Fitting an antibody to early nodulin-like protein 16

A tyrosine sits on a short helix in early nodulin-like protein 16 from Arabidopsis thaliana, a large aromatic side chain in a stretch made mostly of glycine. It belongs to the site covered by our starting design, an antibody Fv. Every structure and binding effect here is computed, not measured in a laboratory.

The target sequence: KRWTVGDNKFWNPNINYTIWAQDKHFYLDDWLYFVYERNQYNVIEVNETNYISCNPNNPIANWSRGAGRDLVHLNVTRHYYLISGNGGGCYGGMKLAVLVEKPPPPPAAAPNKN

The starting antibody: VH: QVQLQESGPGLVKPSETLSLTCTVSGFSISNYGLHWVRQAPGKGLEWLGVIFFGGQTYYNTPFTSRLTISVDTSKNQFSLKLSSVTAADTAVYYCARGVGGYADHWGQGTLVTVSS VL: EIVLTQSPDFQSVTPKEKVTITCRASQSVTNSLHWYQQKPDQSPKLLIKHASTLVSGIPSRFSGSGSGTDFTLTINSLEAEDAATYYCQQDRSVPFTFGQGTKLEIK

Computed backbone of the complex, before any changes:
Amino acid sequence: KRWTVGDNKFWNPNINYTIWAQDKHFYLDDWLYFVYERNQYNVIEVNETNYISCNPNNPIANWSRGAGRDLVHLNVTRHYYLISGNGGGCYGGMKLAVLVEKPPPPPAAAPNKN
Amino acid sequence: QVQLQESGPGLVKPSETLSLTCTVSGFSISNYGLHWVRQAPGKGLEWLGVIFFGGQTYYNTPFTSRLTISVDTSKNQFSLKLSSVTAADTAVYYCARGVGGYADHWGQGTLVTVSS
Amino acid sequence: EIVLTQSPDFQSVTPKEKVTITCRASQSVTNSLHWYQQKPDQSPKLLIKHASTLVSGIPSRFSGSGSGTDFTLTINSLEAEDAATYYCQQDRSVPFTFGQGTKLEIK
């Protein structure tokens, strides 16, 4: 599953990404897709302390590749904390916390009759 | 049209609390960072602090014990309180709308003089 | 705290000249550096955001460049109305800080 972060508002300041995320479930091997103006912002993964404080130093990972269209692979069942470390974006709301879960098992097939 | 307007007393006595209100129009106050910046006469700009949507505040280090920034979304207003003022707090005070930590719209400014 | 140091503090300039103002950060701010113009008795006005992005409605004679610690604001052909004080400002980290300002006057 690939999620476009922010839907048609994409990765921009002054958008509440907690609201965007709160009605969604993120499963192992899903992808987050970030679309933004390449020279203004970025996508970095930080720990919870630095997510809260908007501290971009010593990130867990830098997911930006330079094109303003970045993919984050959710390959571990844990919290991921993603911010823009550039352009003051995190202070403008460019921060996202997701909890990655195991996918639920498929529903049991109903028996056929008739 | 985005507009911000400062209001409050222009004269405050030493040791008292400076209190200012910024009234905004043309945008939803809940979607932006809301900043206070001041400028002493003949001096440069000094960032005081910001209140962010959700109520989180960040204050400049010299002001952490004296400064409170708050918001009243029902009135489309945000405010500044600076306690225990001295003559060194005499300045023009600006409110500003932030895109992140930079400000794209500013109020006209209001001079506050701290004097006996 | 990130200190921004502008150069020069003051410059007397002739119309039509190219003017360059610099801003040096005490540590990297990446592109989280913005420029403001403040004319006498007026509020500051945002000119350049993210080091080099010209704000809508600002004349194209203004441009910004730089990244990391060294930044430049350029006015390609100065006009009389550009006499003002110019400030750089960073929002890489709190507390947000301004440079000390550069005053331009017309000769």

Antibody residues carry H: for the heavy chain or L: for the light, numbered sequentially along each chain; unprefixed residues are the target's. At the start, H:Phe52, H:Tyr58, L:Val94 and L:Phe96 surround that tyrosine, Tyr91. The heavy chain's binding loops, or CDRs, also reach Pro13, Asn14 and Asn16, while the light chain's meet Asn39 to Tyr41 and Gly85 to Gly88. Each mutant is made from and compared with the parent, the best design so far.

The first mutant has serine in place of H:Asn31, a CDR-H1 residue that only grazes Asn14. After this replacement, the predicted affinity is about the same, and the parent stays. The serine's backbone hydrogen-bonds to Asn14, but H:Tyr32 and H:Val99 lose their packing on that target loop, so gains and losses may cancel.

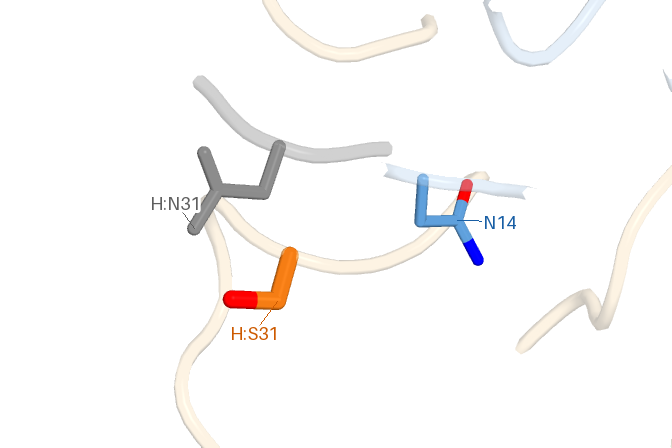
Serine (orange) in place of H:Asn31 (gray), with the target's Asn14 in blue. Only one of the repeated predictions is pictured each time, with dashes for its possible hydrogen bonds; the text follows the consensus of the predictions, so the two can differ.

Next come valine in place of H:Tyr102 and isoleucine in place of L:Arg92. The CDR-H3 tyrosine brushes Tyr41 and Gly87, while the CDR-L3 arginine lies against Pro56 and hydrogen-bonds to the Gly85 backbone. If both replacements are made, the antibody is predicted to bind worse, so neither is kept. The valine finds no lasting contact, and the isoleucine only skims the surface. Losing the arginine's hydrogen bond is a plausible cause, though the two replacements cannot be judged separately.

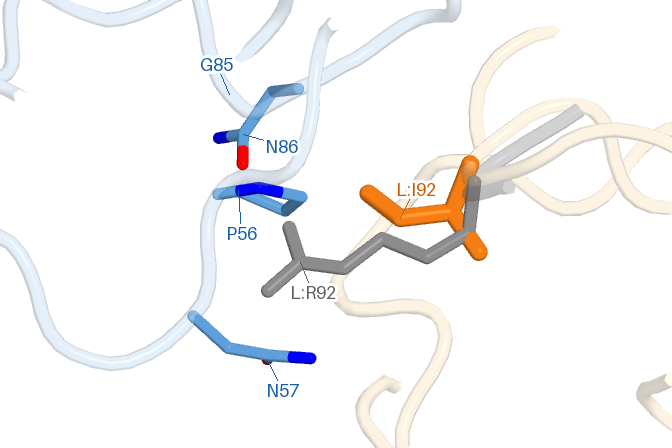
Isoleucine in place of L:Arg92, with Pro56, Asn57, Gly85 and Asn86.

Another pair puts aspartate in place of H:Asn31, beside Asn14, and methionine in place of H:Phe52, which rests on Tyr91 and Gly92 from CDR-H2. Against the target, this form is predicted to perform slightly better, and it becomes the parent. The aspartate still hardly reaches Asn14, and the methionine keeps the Tyr91 contact. H:Tyr58 gains a hydrogen bond to the Ile52 backbone, while L:Asp91 slips off Gly88. A flexible methionine may settle beside Tyr91 more easily than a rigid ring, but this mutant alone cannot assign the credit.

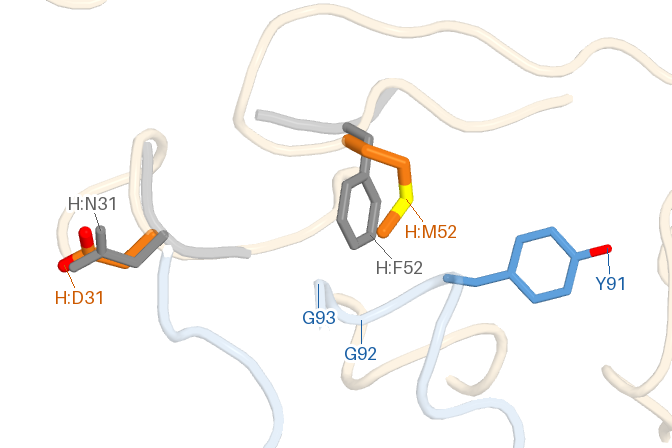
Methionine in place of H:Phe52 and aspartate in place of H:Asn31, with Tyr91, Gly92 and Gly93.

In CDR-H1, aspartate goes in place of H:Tyr32, which leans on Asn14. After this replacement, the computed affinity is slightly lower, and the tyrosine stays. The aspartate hydrogen-bonds to Asn14, but H:Val99 comes away from Pro13, among other shifts. A small polar group seems not quite to replace the ring's broad surface.

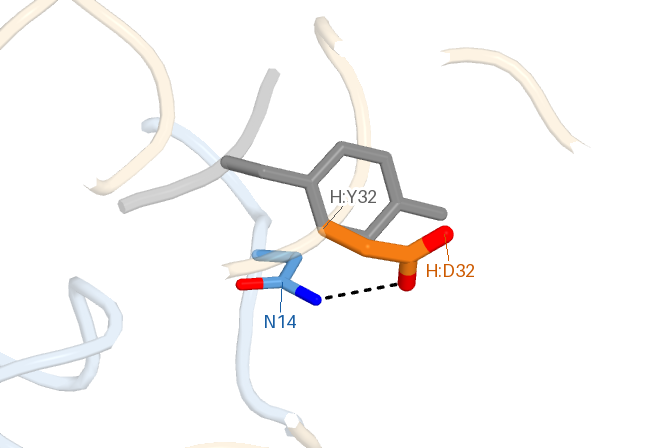
Aspartate in place of H:Tyr32, with Asn14.

In CDR-H3, tyrosine goes in place of H:Val99, which sits against Pro13. If this change is made, the antibody is expected to bind about equally well, so valine remains. The tyrosine also covers Pro13, while H:Tyr32 loses its packing on Asn14 and the H:Asp31 backbone bonds there instead. The extra bulk apparently just reshuffles contacts.

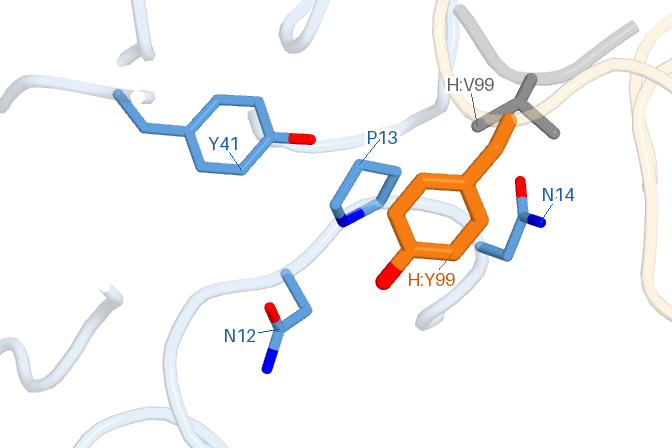
Tyrosine in place of H:Val99, with Asn12, Pro13, Asn14 and Tyr41.

Phenylalanine in place of H:Met52, which touches Tyr91, restores the original ring while keeping H:Asp31. This form performs worse than the parent in the prediction, and methionine stays. The ring still meets Tyr91, but hydrogen bonds elsewhere disappear, including that from L:Thr30 to Asn86. With position 52 now isolated, methionine looks like the source of the earlier gain, perhaps because it lets neighboring loops sit more comfortably.

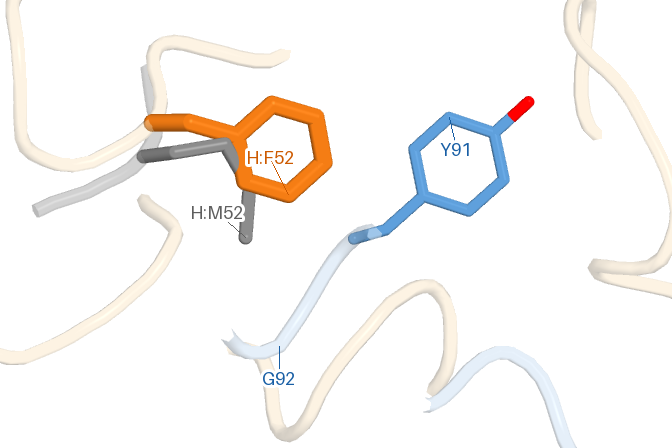
Phenylalanine in place of H:Met52, with Tyr91 and Gly92.

Glutamine in place of H:Tyr32 offers Asn14 a neutral amide where it had a ring. After this replacement, the modelled affinity is lower, and the parent stands. Like aspartate, glutamine hydrogen-bonds to Asn14 while the contact between H:Val99 and Pro13 is lost. Since charged and neutral replacements both fall short, the missing ring is a likelier cause than charge.

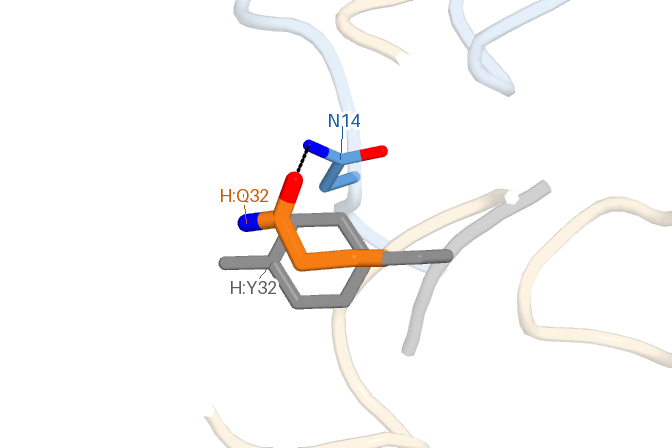
Glutamine in place of H:Tyr32, with Asn14.

The next mutant has asparagine in place of H:Gly98, a CDR-H3 residue in only faint contact with Asn14. With this replacement, the antibody is predicted to bind better, and the mutant becomes the parent. The asparagine hydrogen-bonds to the Tyr91 backbone, and L:Asp91 settles back on Gly88. The new side chain probably uses vacant space to reach a polar partner without displacing existing contacts.

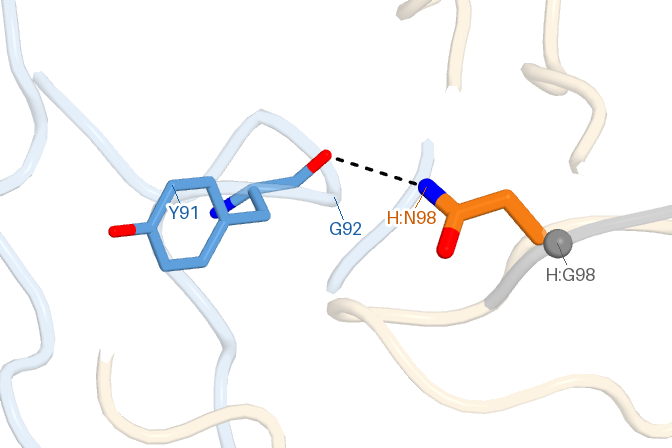
Asparagine in place of H:Gly98, with Tyr91 and Gly92.

Leucine in place of H:Phe53 arrives together with aspartate in place of H:Gly100. The CDR-H2 phenylalanine spans Asn14, Ile15, Asn16 and Gly93, while the CDR-H3 glycine lightly touches Pro13 and the glycine-rich stretch around Tyr91. Against the target, this form is computed to perform worse, and it is dropped. Leucine keeps the ring's partners, and aspartate hydrogen-bonds to Tyr41 and presses on Gly88, but L:Thr30 and L:Asn31 lose bonds to Asn86 and Asn39 respectively. A charge in tight quarters may disturb the fit, although the smaller leucine could also be responsible.

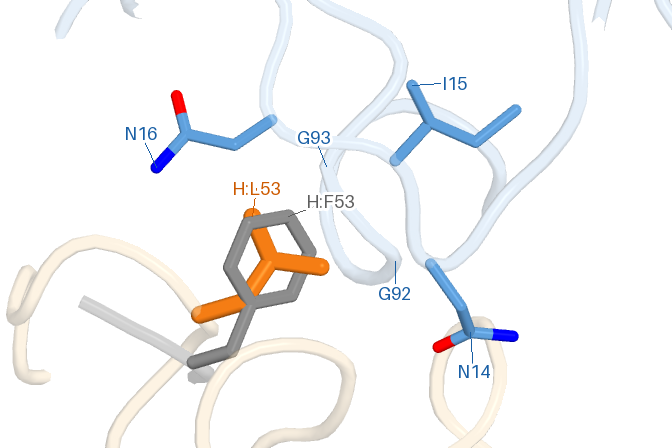
Leucine in place of H:Phe53, with Asn14, Ile15, Asn16, Gly92 and Gly93.

In CDR-L3, asparagine in place of L:Asp91 removes a charge from a residue lying against Gly88. Afterward, the predicted affinity is essentially unchanged, and aspartate is retained. The asparagine only brushes Gly87, Gly88 and Tyr91, while H:Gln56 and H:Tyr58 gain hydrogen bonds to Lys95. The negative charge appears unnecessary here.

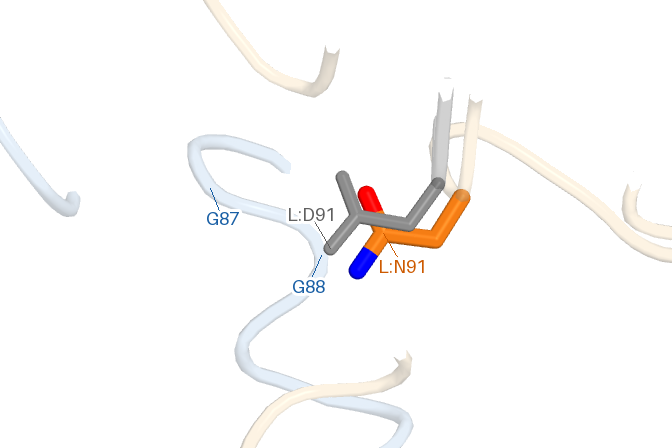
Asparagine in place of L:Asp91, with Gly87 and Gly88.

In the same loop, valine goes in place of L:Phe96, one of the side chains around Tyr91. If this replacement is made, the antibody is predicted to bind far worse, so the parent stays. Valine makes no stable contact with the target, and new CDR-H2 contacts with Ile52, Ser53 and Lys95 do not compensate. It is probably too short, leaving a gap beside Tyr91.

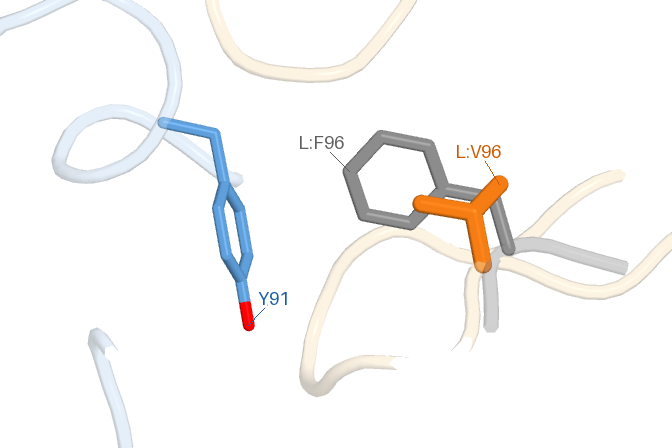
Valine in place of L:Phe96, with Tyr91.

Leucine in place of L:Phe96 sets a different aliphatic side chain at that Tyr91 contact. This form is predicted to perform on a par with the parent, which keeps its phenylalanine. Leucine, one carbon longer than valine, does reach Tyr91. Together these mutants suggest that the position needs hydrophobic reach more than aromaticity.

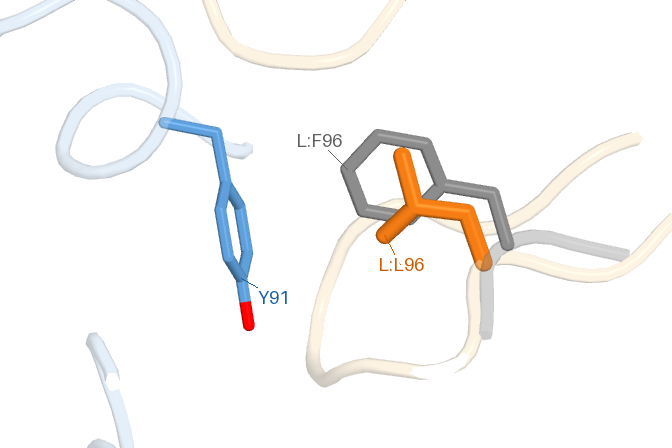
Leucine in place of L:Phe96, with Tyr91.

Back in CDR-H2, glutamate goes in place of H:Gln56, which hydrogen-bonds to the Ile52 backbone. After this replacement, the computed affinity is about the same, and glutamine stays. The glutamate forms a salt bridge with Lys95 instead. Trading one polar contact for another may gain little, especially when charged groups must shed water to pair.

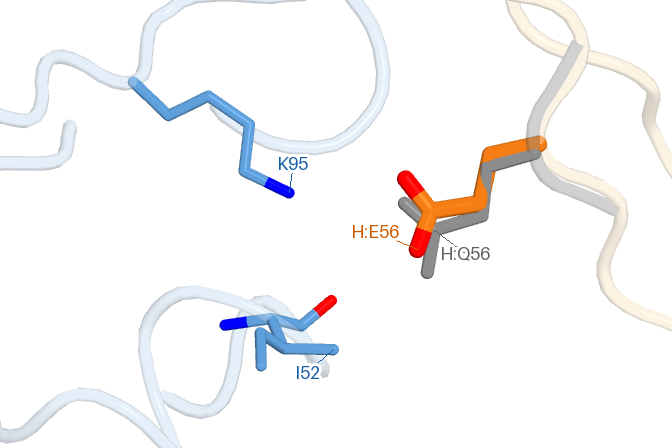
Glutamate in place of H:Gln56, with Ile52 and Lys95.

Lysine in place of L:Arg92 changes the positive side chain that meets Pro56 and the Gly85 backbone. With lysine there, the antibody is expected to bind worse, and arginine is kept. Lysine holds the Gly85 bond and adds one to Asn86, but no longer rests on Pro56. L:Ser32 and L:His50 also lose hydrogen bonds to Gly88 and Gln40 respectively. Charge alone seems insufficient; arginine's long reach and flat tip may help seat the light chain.

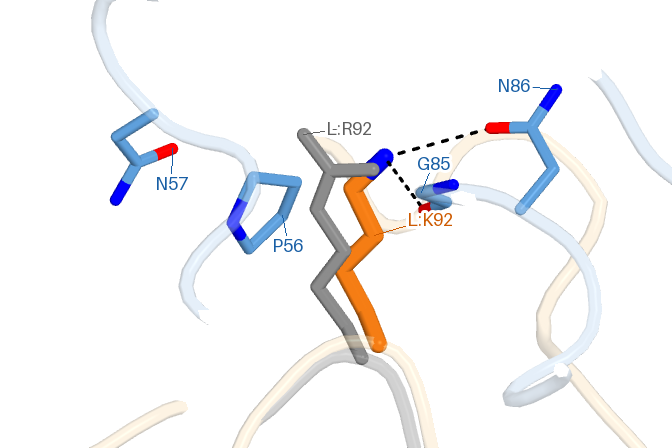
Lysine in place of L:Arg92, with Pro56, Asn57, Gly85 and Asn86.

Histidine in place of H:Phe53 puts a smaller, more polar ring where phenylalanine covers Asn14 to Asn16 and Gly93. Against the target, this form is modelled as worse than the parent and is set aside. Histidine hydrogen-bonds to the Gly92 backbone but stays snug only against Asn14. The new bond probably cannot repay the lost coverage.

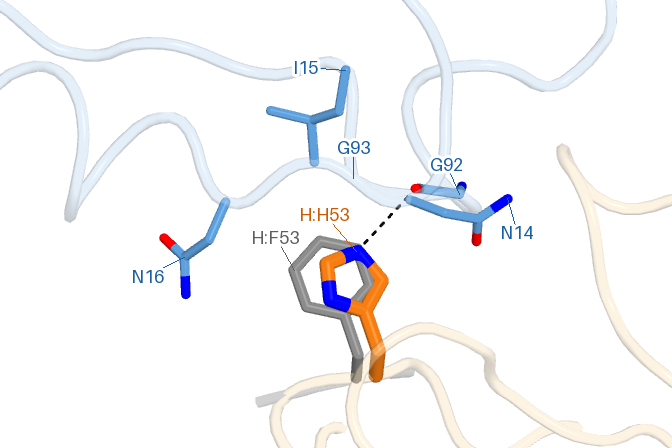
Histidine in place of H:Phe53, with Asn14, Ile15, Asn16, Gly92 and Gly93.

Phenylalanine in place of H:Tyr58 removes the hydroxyl from a CDR-H2 residue that touches Tyr91 and hydrogen-bonds to the Ile52 backbone. After this replacement, the predicted affinity is higher, and the mutant becomes the parent. The hydrogen bond goes, and the ring now lies against Ser53 as well as Tyr91. The hydroxyl may have cost as much to bury as its bond returned, while keeping the ring from a closer fit.

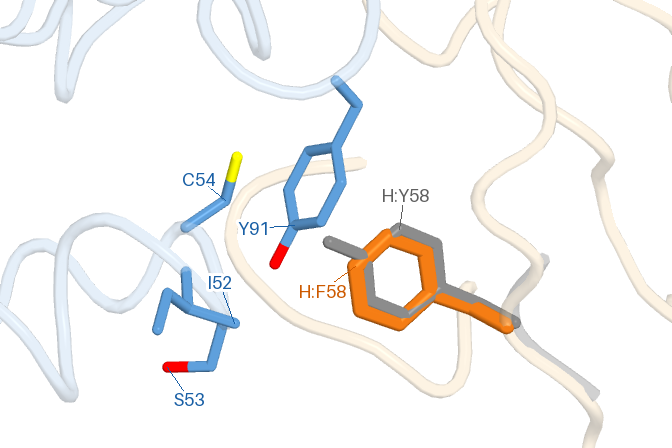
Phenylalanine in place of H:Tyr58, with Ile52, Ser53, Cys54 and Tyr91.

The best design overall carries H:Asp31, H:Met52, H:Phe58 and H:Asn98, with the light chain unchanged. It is predicted to bind far better than the starting antibody, and its interface is modelled with confidence.

Its sequence: VH: QVQLQESGPGLVKPSETLSLTCTVSGFSISDYGLHWVRQAPGKGLEWLGVIMFGGQTFYNTPFTSRLTISVDTSKNQFSLKLSSVTAADTAVYYCARNVGGYADHWGQGTLVTVSS VL: EIVLTQSPDFQSVTPKEKVTITCRASQSVTNSLHWYQQKPDQSPKLLIKHASTLVSGIPSRFSGSGSGTDFTLTINSLEAEDAATYYCQQDRSVPFTFGQGTKLEIK

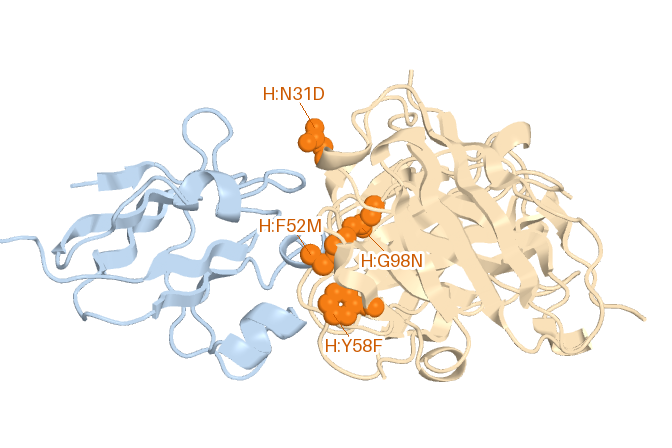
The whole final complex, with the target pale blue, the antibody pale orange and side chains that differ from the start as orange spheres.

Above all, the predictions favor a hydrophobic enclosure for Tyr91. Alongside L:Val94, that means flexible methionine at H:52, phenylalanine over tyrosine at H:58, and a side chain with the reach of phenylalanine or leucine at L:96. Asparagine at H:98 adds a hydrogen bond to the same tyrosine's backbone. Around Asn14, they favor broad aromatic rings, tyrosine at H:32 and phenylalanine at H:53. They also favor arginine at L:92, against Pro56 and Gly85, and the best design keeps the hydrogen bonds from L:Thr30, L:Asn31, L:Ser32 and L:His50 to the loops around Gln40 and Gly87.

Positions H:31, H:56, H:99 and L:91 tolerate the alternatives tried. What the predictions discourage is a short side chain at L:96, lysine as a stand-in for L:Arg92, and giving up ring packing at H:32 or H:53 in exchange for a new hydrogen bond.